The target is an ATP-binding protein from Shewanella.

Target sequence: MFNLQINLDKSNIDQIQVSNKVNEFLKPHVNEQQTFRIITCIMEVLANLIEHTDDSLKKVILIIHCDTHEVIIDILDDANFTQLTIPDECPDNKETSGRGLWILRQWMDSVNYQPTVSGTHLRLTLNRE

Starting nanobody, numbered sequentially along the chain: QVQLVESGGGLVQAGGSLRLSCTASGYTFDAPYMAWYRQAPGKERELVAAINRTLFTAYADSVKGRFTISRDNTKNTVSLQMDSLKPEDTAVYYCNAEVTDEGLGRLLEFWGQGTQVTVSS

Computed backbone of the complex, before any changes:
Amino acid sequence: MFNLQINLDKSNIDQIQVSNKVNEFLKPHVNEQQTFRIITCIMEVLANLIEHTDDSLKKVILIIHCDTHEVIIDILDDANFTQLTIPDECPDNKETSGRGLWILRQWMDSVNYQPTVSGTHLRLTLNRE
Amino acid sequence: QVQLVESGGGLVQAGGSLRLSCTASGYTFDAPYMAWYRQAPGKERELVAAINRTLFTAYADSVKGRFTISRDNTKNTVSLQMDSLKPEDTAVYYCNAEVTDEGLGRLLEFWGQGTQVTVSS
């Protein structure tokens, strides 16, 4: 029933106080450990978008929905040439891709992503129970 | 290989302070989070504090306001400043991290050997 939207671009994605805004939004709804997990996952995704997109990234939209059962995090980007690589299991010694995003699978109850016309839509879900 | 080494434990009187330190040897420090856990005799291991790479923190309720976690990415260290110590803080404290192996490009989870903290009345 509660929503937060933060609009970001490449010039402010690593400088906006995303953590502070998300923390204030989540505080009445989830405990401190859940908040830490959500924020850490969001910040790893945002850092990955910055590091692994060339100049194609223009806009990132962060949307957080919270009801009594779950927290849903949607991250939409417009990076036509870059896709997130999210490993299904812990990378072994020979894998070099997806290393920064392994944590999503460990700390979120679900991780889903799909291509869009202009980029990628990533959805993370954490059960409040 | 990669080792996490804790230091700074010991015996202290109630109301006193200790500073724990944990250093990752031999690798570039690139962990999404680092944490301190503790385990008292006969109890399960519990989270004490965690800090992510952008320095956002979380604490167990029992230590909030008394303990402060910090990390120095240039020195490959995470520290736990423990103030206003109580006898119930007595435990073995463990450093925990996932560390990126620079040469292999993977995340590996590590635990230190633990350092004893004993708070006497």

All structures and outcomes here are computed, not measured, with each effect inferred by comparing predicted interfaces.

## Trial 1

With the starting nanobody as the reference, what is the effect of serine in place of Asn52?

The predicted effect is strongly negative, and the model finds no reliable binding position. Asn52, in CDR2, lies against the target's Phe36 and hydrogen-bonds to its Thr40. Serine is probably too short to do both.

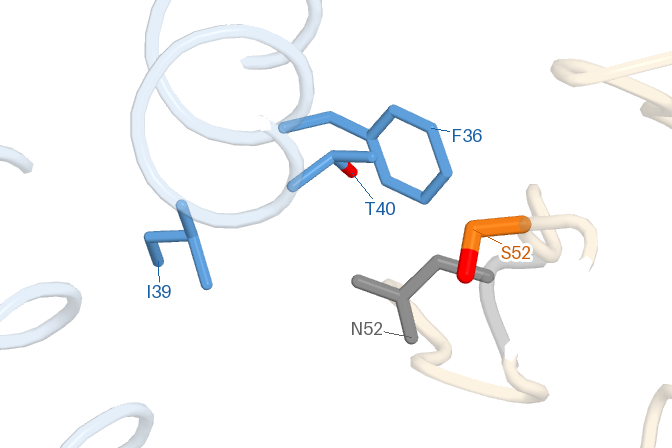
Serine (orange) in place of Asn52 (gray), with target Phe36, Ile39 and Thr40 (blue). Dashes in these pictures mark polar contacts in a single prediction; a bond that most other predictions lack is treated as absent in the text.

## Trial 2

What happens with valine in place of Ile51, isoleucine in place of Arg53, asparagine in place of Thr57 and proline in place of Thr100?

A large loss is predicted, with no dependable pose. Isoleucine cannot keep Arg53's salt bridge to target Glu44, and proline may distort CDR3 beside target Arg99. Either could contribute.

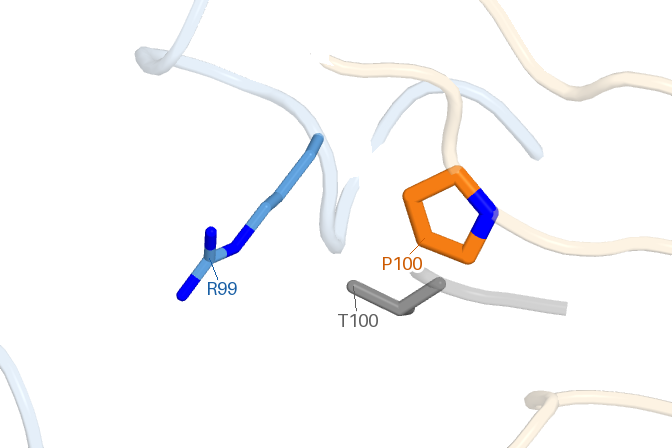
Proline in place of Thr100, overlaid on the reference pose near target Arg99.

## Trial 3

How does the nanobody fare with glutamine in place of Asn52, serine in place of Ala58, tryptophan in place of Arg106 and phenylalanine in place of Leu107?

The set is predicted to be highly deleterious, and its placement is uncertain. Glutamine keeps Asn52's amide but may overshoot target Thr40. The bulky CDR3 rings could also disturb contacts with target Asp92 and Trp102.

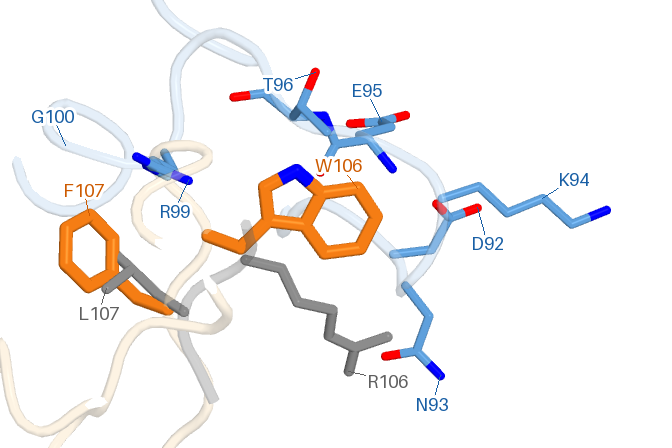
Tryptophan and phenylalanine in place of Arg106 and Leu107, overlaid on the reference pose near target Asp92 and Arg99.

## Trial 4

What follows from leucine in place of both Tyr33 and Phe56, tryptophan in place of Tyr59 and asparagine in place of Gly105?

The prediction is a large loss. The nanobody binds in a different pose, where Leu33 misses target Ile103 and Leu56 gives up target Asn23, Thr35 and Ile39, keeping only Phe36. Asn105's new hydrogen bonds apparently cannot make up for the lost aromatic packing.

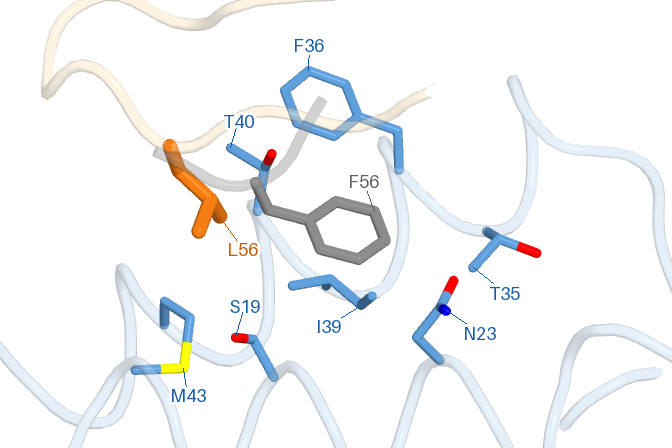
Leucine in place of Phe56, with target Asn23, Thr35, Phe36 and Ile39.

## Trial 5

What is the effect of lysine in place of Arg53, glycine in place of Thr54, phenylalanine in place of Leu104 and serine in place of Arg106?

The predicted effect is negative. Lysine preserves the salt bridge to target Glu44, but glycine only grazes target Met43, and Phe104 loses leucine's contact with target Asn93. Reduced packing is a plausible cause.

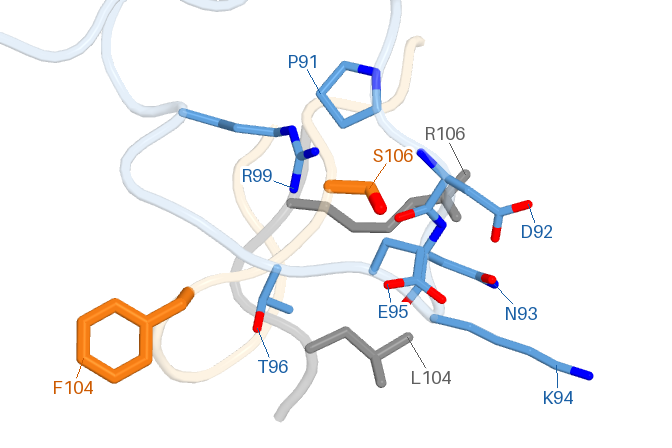
Phenylalanine and serine in place of Leu104 and Arg106, near target Pro91, Asp92 and Asn93.

## Trial 6

What does leucine in place of Ala58 do?

It is predicted to be beneficial and becomes the reference. The longer CDR2 side chain keeps alanine's contacts with target Glu32 and Phe36 and also reaches target Gln33. Fuller hydrophobic packing seems to outweigh the costs, which include a lost backbone hydrogen bond from binder Tyr59 to target Glu32.

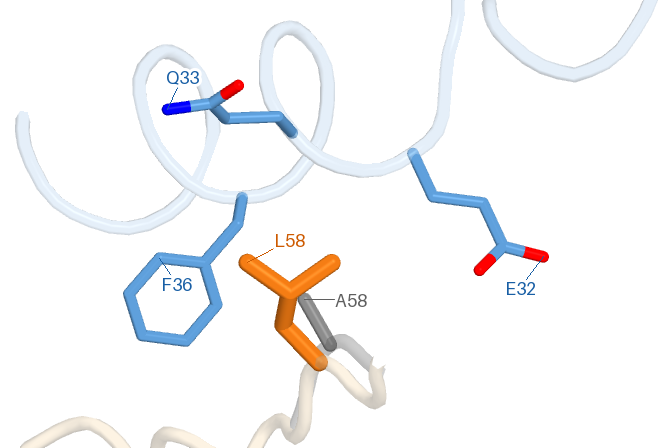
Leucine in place of Ala58, with target Glu32, Gln33 and Phe36.

## Trial 7

What comes of glutamine in place of Ala50, tryptophan in place of Ile51, leucine in place of Asn52 and arginine in place of Leu107?

A large predicted loss results, and the model cannot place the nanobody with confidence. Leu52 cannot hydrogen-bond to target Thr40, Gln50 may crowd target Phe36, and Arg107 brings charge to a nonpolar contact with target Trp102.

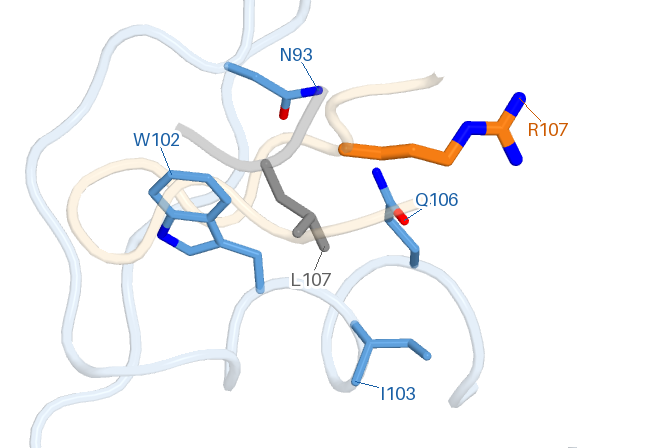
Arginine in place of Leu107, overlaid on the reference pose near target Trp102, Ile103 and Gln106.

## Trial 8

What happens with phenylalanine in place of Thr54, alanine in place of Leu58, aspartate in place of Thr100 and arginine in place of Leu104?

The combination is predicted to be neutral, so the reference stays. Phe54 covers target Met43 and Ala47, and Asp100 forms a salt bridge with target Arg99. These may offset giving up Leu58. Arg104 finds no lasting partner.

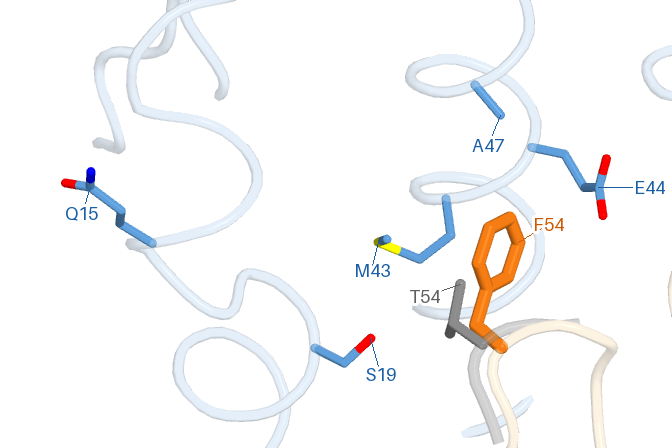
Phenylalanine in place of Thr54, with target Met43, Glu44 and Ala47.

## Trial 9

How does the design respond to isoleucine in place of Pro32, histidine in place of Tyr33, phenylalanine in place of Thr54 and leucine in place of Phe56?

The predicted effect is strongly negative. As the pose shifts, His33 loses target Phe36 and Ile103, and Leu56 loses target Asn23 and Thr35. Phe54 widens its contact, so the smaller side chains at 33 and 56 are likelier causes.

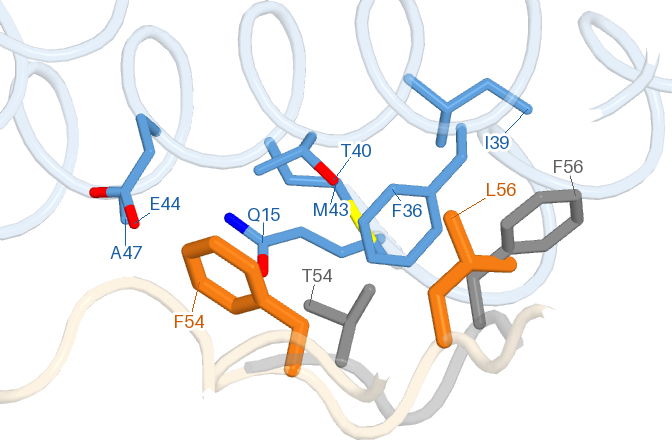
Phenylalanine and leucine in place of Thr54 and Phe56, with target Phe36, Ile39 and Met43.

## Trial 10

What results from methionine in place of Asp30, glutamine in place of Tyr33, aspartate in place of Glu98 and serine in place of Leu104?

A loss is predicted. Methionine removes Asp30's salt bridge to target Arg99, while Gln33 keeps target Phe36 and Trp107 but not Ile103. Both CDR1 mutations could matter.

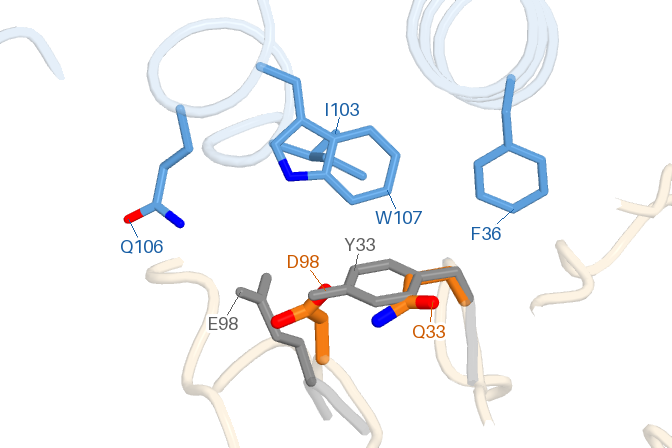
Glutamine and aspartate in place of Tyr33 and Glu98, with target Phe36, Ile103 and Trp107.

## Trial 11

What is the effect of tyrosine in place of both Pro32 and Glu102, phenylalanine in place of Thr54 and aspartate in place of Thr100?

A gain is predicted, and all four mutations enter the reference. Tyr32 keeps proline's contacts with target Glu44 and Ile103, adds target Arg99, and hydrogen-bonds to the backbone of target Leu101 and Trp102. Asp100 bonds to the backbone of target Gly100, Phe54 spans target Met43, Glu44 and Ala47, and Tyr102 makes little contact. Gripping the target loop's backbone may help, though no mutation is isolated.

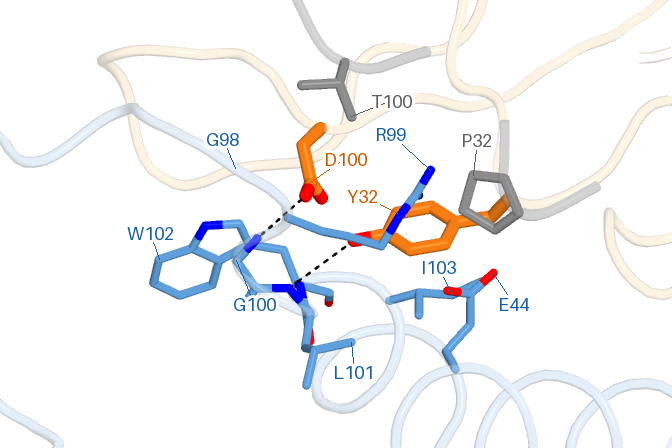
Tyrosine and aspartate in place of Pro32 and Thr100, with target Arg99, Gly100, Leu101 and Trp102.

## Trial 12

What follows from tyrosine in place of Ala50, asparagine in place of Asp100, tryptophan in place of Tyr102 and glycine in place of Arg106?

This set is predicted to be strongly deleterious. Asn100 lacks aspartate's bond to target Gly100, and binder Tyr32 loses its bond to target Leu101. The pose moves, perhaps because Tyr50 needs more room against target Phe36.

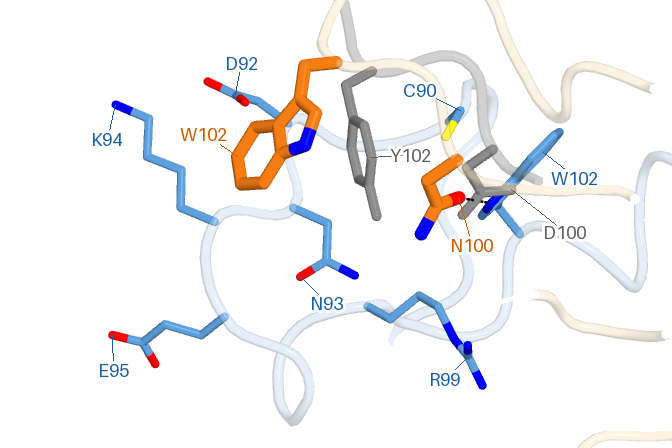
Tryptophan and asparagine in place of Tyr102 and Asp100, near target Asn93, Lys94 and Arg99, with the reference overlaid on the new pose.

## Trial 13

What happens with leucine in place of both Ala50 and Phe56, glutamine in place of Asp100 and valine in place of Leu107?

The model predicts a large loss. In a shifted pose, Leu56 again misses target Asn23 and Thr35, Gln100 makes no bond to target Gly100, and Val107 falls away from target Trp102, Ile103 and Gln106. Staying hydrophobic seems insufficient when size and shape change.

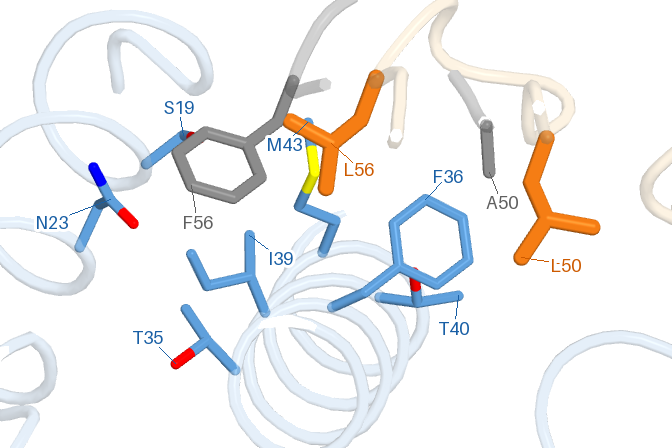
Leucine in place of Ala50 and Phe56, with target Thr35, Phe36 and Ile39.

## Trial 14

What does serine in place of Arg53 do?

Its predicted effect is negative. The salt bridge to target Glu44 becomes a hydrogen bond, packing against target Arg99 disappears, and binder Tyr32 loses its bond to target Leu101. Arginine's charge and reach appear worth its closeness to the like-charged Arg99.

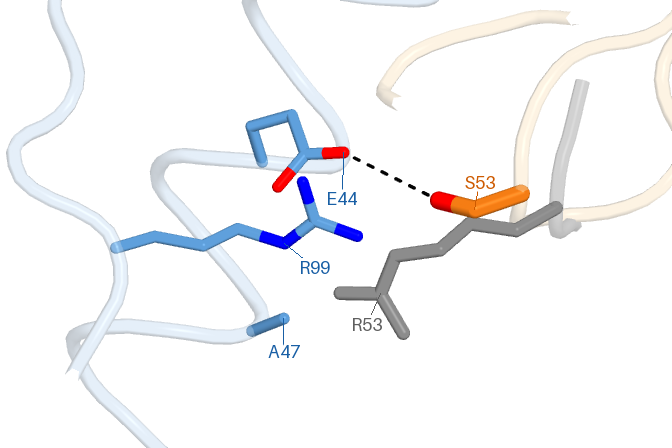
Serine in place of Arg53, with target Glu44, Ala47 and Arg99.

## Trial 15

What comes of histidine in place of Asn52, tyrosine in place of Phe56, asparagine in place of Gly105 and phenylalanine in place of Leu107?

The predicted loss is large, and no trustworthy pose emerges. Histidine may not fit between target Phe36 and Thr40, and Tyr56 may bury a hydroxyl near target Ile39. Without a pose, neither idea can be checked.

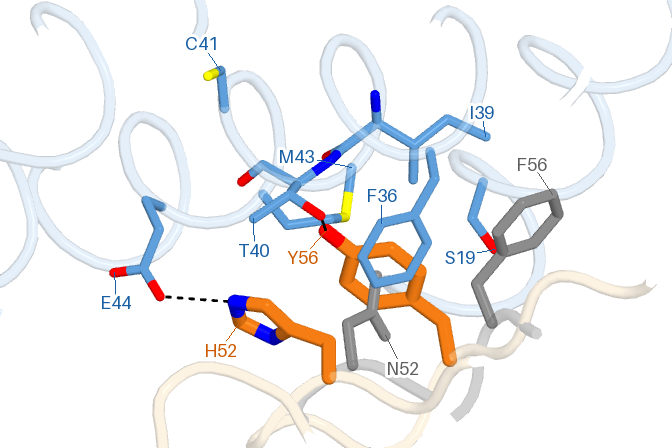
Histidine and tyrosine in place of Asn52 and Phe56, with target Phe36, Ile39 and Thr40.

## Trial 16

How does the design fare with asparagine in place of Tyr32, serine in place of Asp100, arginine in place of Gly105 and proline in place of Leu107?

These mutations are predicted to be highly deleterious. The pose shifts, Asn32 and Ser100 lack their predecessors' bonds to the target backbone, and Pro107 retains only target Gln106. Arg105's new salt bridge to target Glu89 apparently cannot compensate.

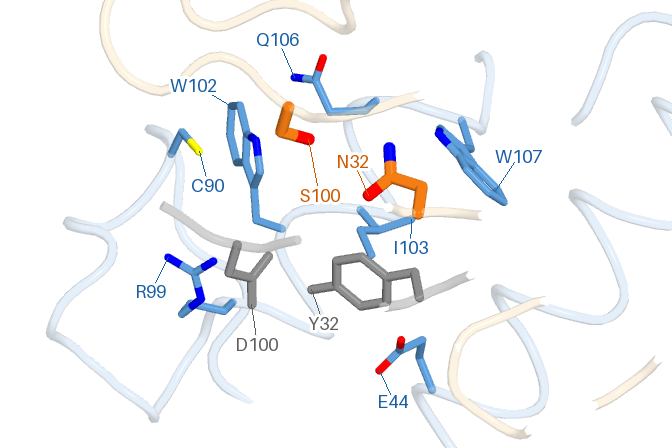
Asparagine and serine in place of Tyr32 and Asp100, with target Arg99, Trp102 and Ile103.

## Trial 17

What is the effect of tryptophan in place of Tyr32?

A large loss is predicted. Tryptophan still contacts target Glu44 and Ile103, but the bonds to target Leu101 and Trp102 vanish, as does binder Asp100's bond to target Gly100. This site seems to need tyrosine's shape and hydroxyl, beyond just an aromatic ring.

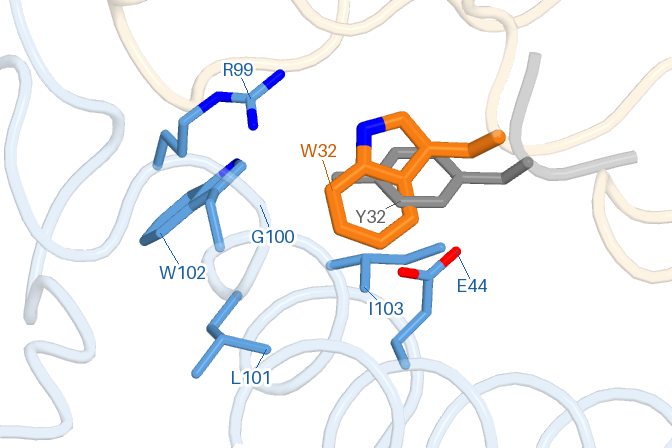
Tryptophan in place of Tyr32, with target Glu44, Leu101, Trp102 and Ile103.

## Trial 18

What does phenylalanine in place of Tyr102 do?

The predicted effect is neutral, leaving the reference unchanged. Tyrosine only brushes target Gly98, whereas phenylalanine rests against target Asn93, Arg99 and Gly100. The extra contact brings no evident benefit, and this hydroxyl appears dispensable.

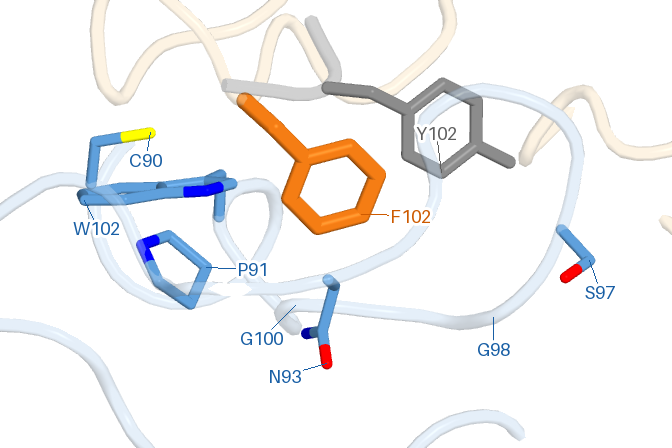
Phenylalanine in place of Tyr102, near target Asn93, Gly98 and Gly100, with the reference overlaid on the new pose.

## The resulting design

The best design comes from trial 11 and differs from the start by Tyr32, Phe54, Leu58, Asp100 and Tyr102. Its predicted gain over the start is large, and its interface is modelled with confidence.

Final sequence: QVQLVESGGGLVQAGGSLRLSCTASGYTFDAYYMAWYRQAPGKERELVAAINRFLFTLYADSVKGRFTISRDNTKNTVSLQMDSLKPEDTAVYYCNAEVDDYGLGRLLEFWGQGTQVTVSS

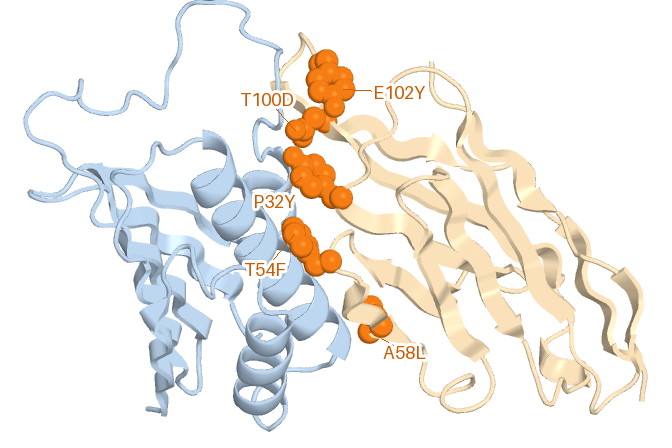
The final complex, with the target pale blue, the nanobody pale orange and the mutated side chains as orange spheres.

## What the target wants

The predictions favor close packing around target Phe36, supplied by binder Tyr33, Ala50, Asn52, Phe56 and Leu58, with Asn52 also hydrogen-bonding to target Thr40. Beside target Glu44, they favor a long, positive side chain at binder position 53. At the target's loop, they favor binder Tyr32 bonding to the backbone of Leu101 and Trp102.

Binder Asp30 and Asp100 at that loop, Phe54 over target Met43 and Leu107 against target Trp102 also fit, although none was tested alone. Binder position 102 accepts tyrosine or phenylalanine.

The clearest things to avoid are serine at binder position 52 or 53 and tryptophan at 32. Evidence from combined mutations also argues against any other replacement tried for binder Asn52, against shrinking Tyr33 or Phe56, and against enlarging Ala50.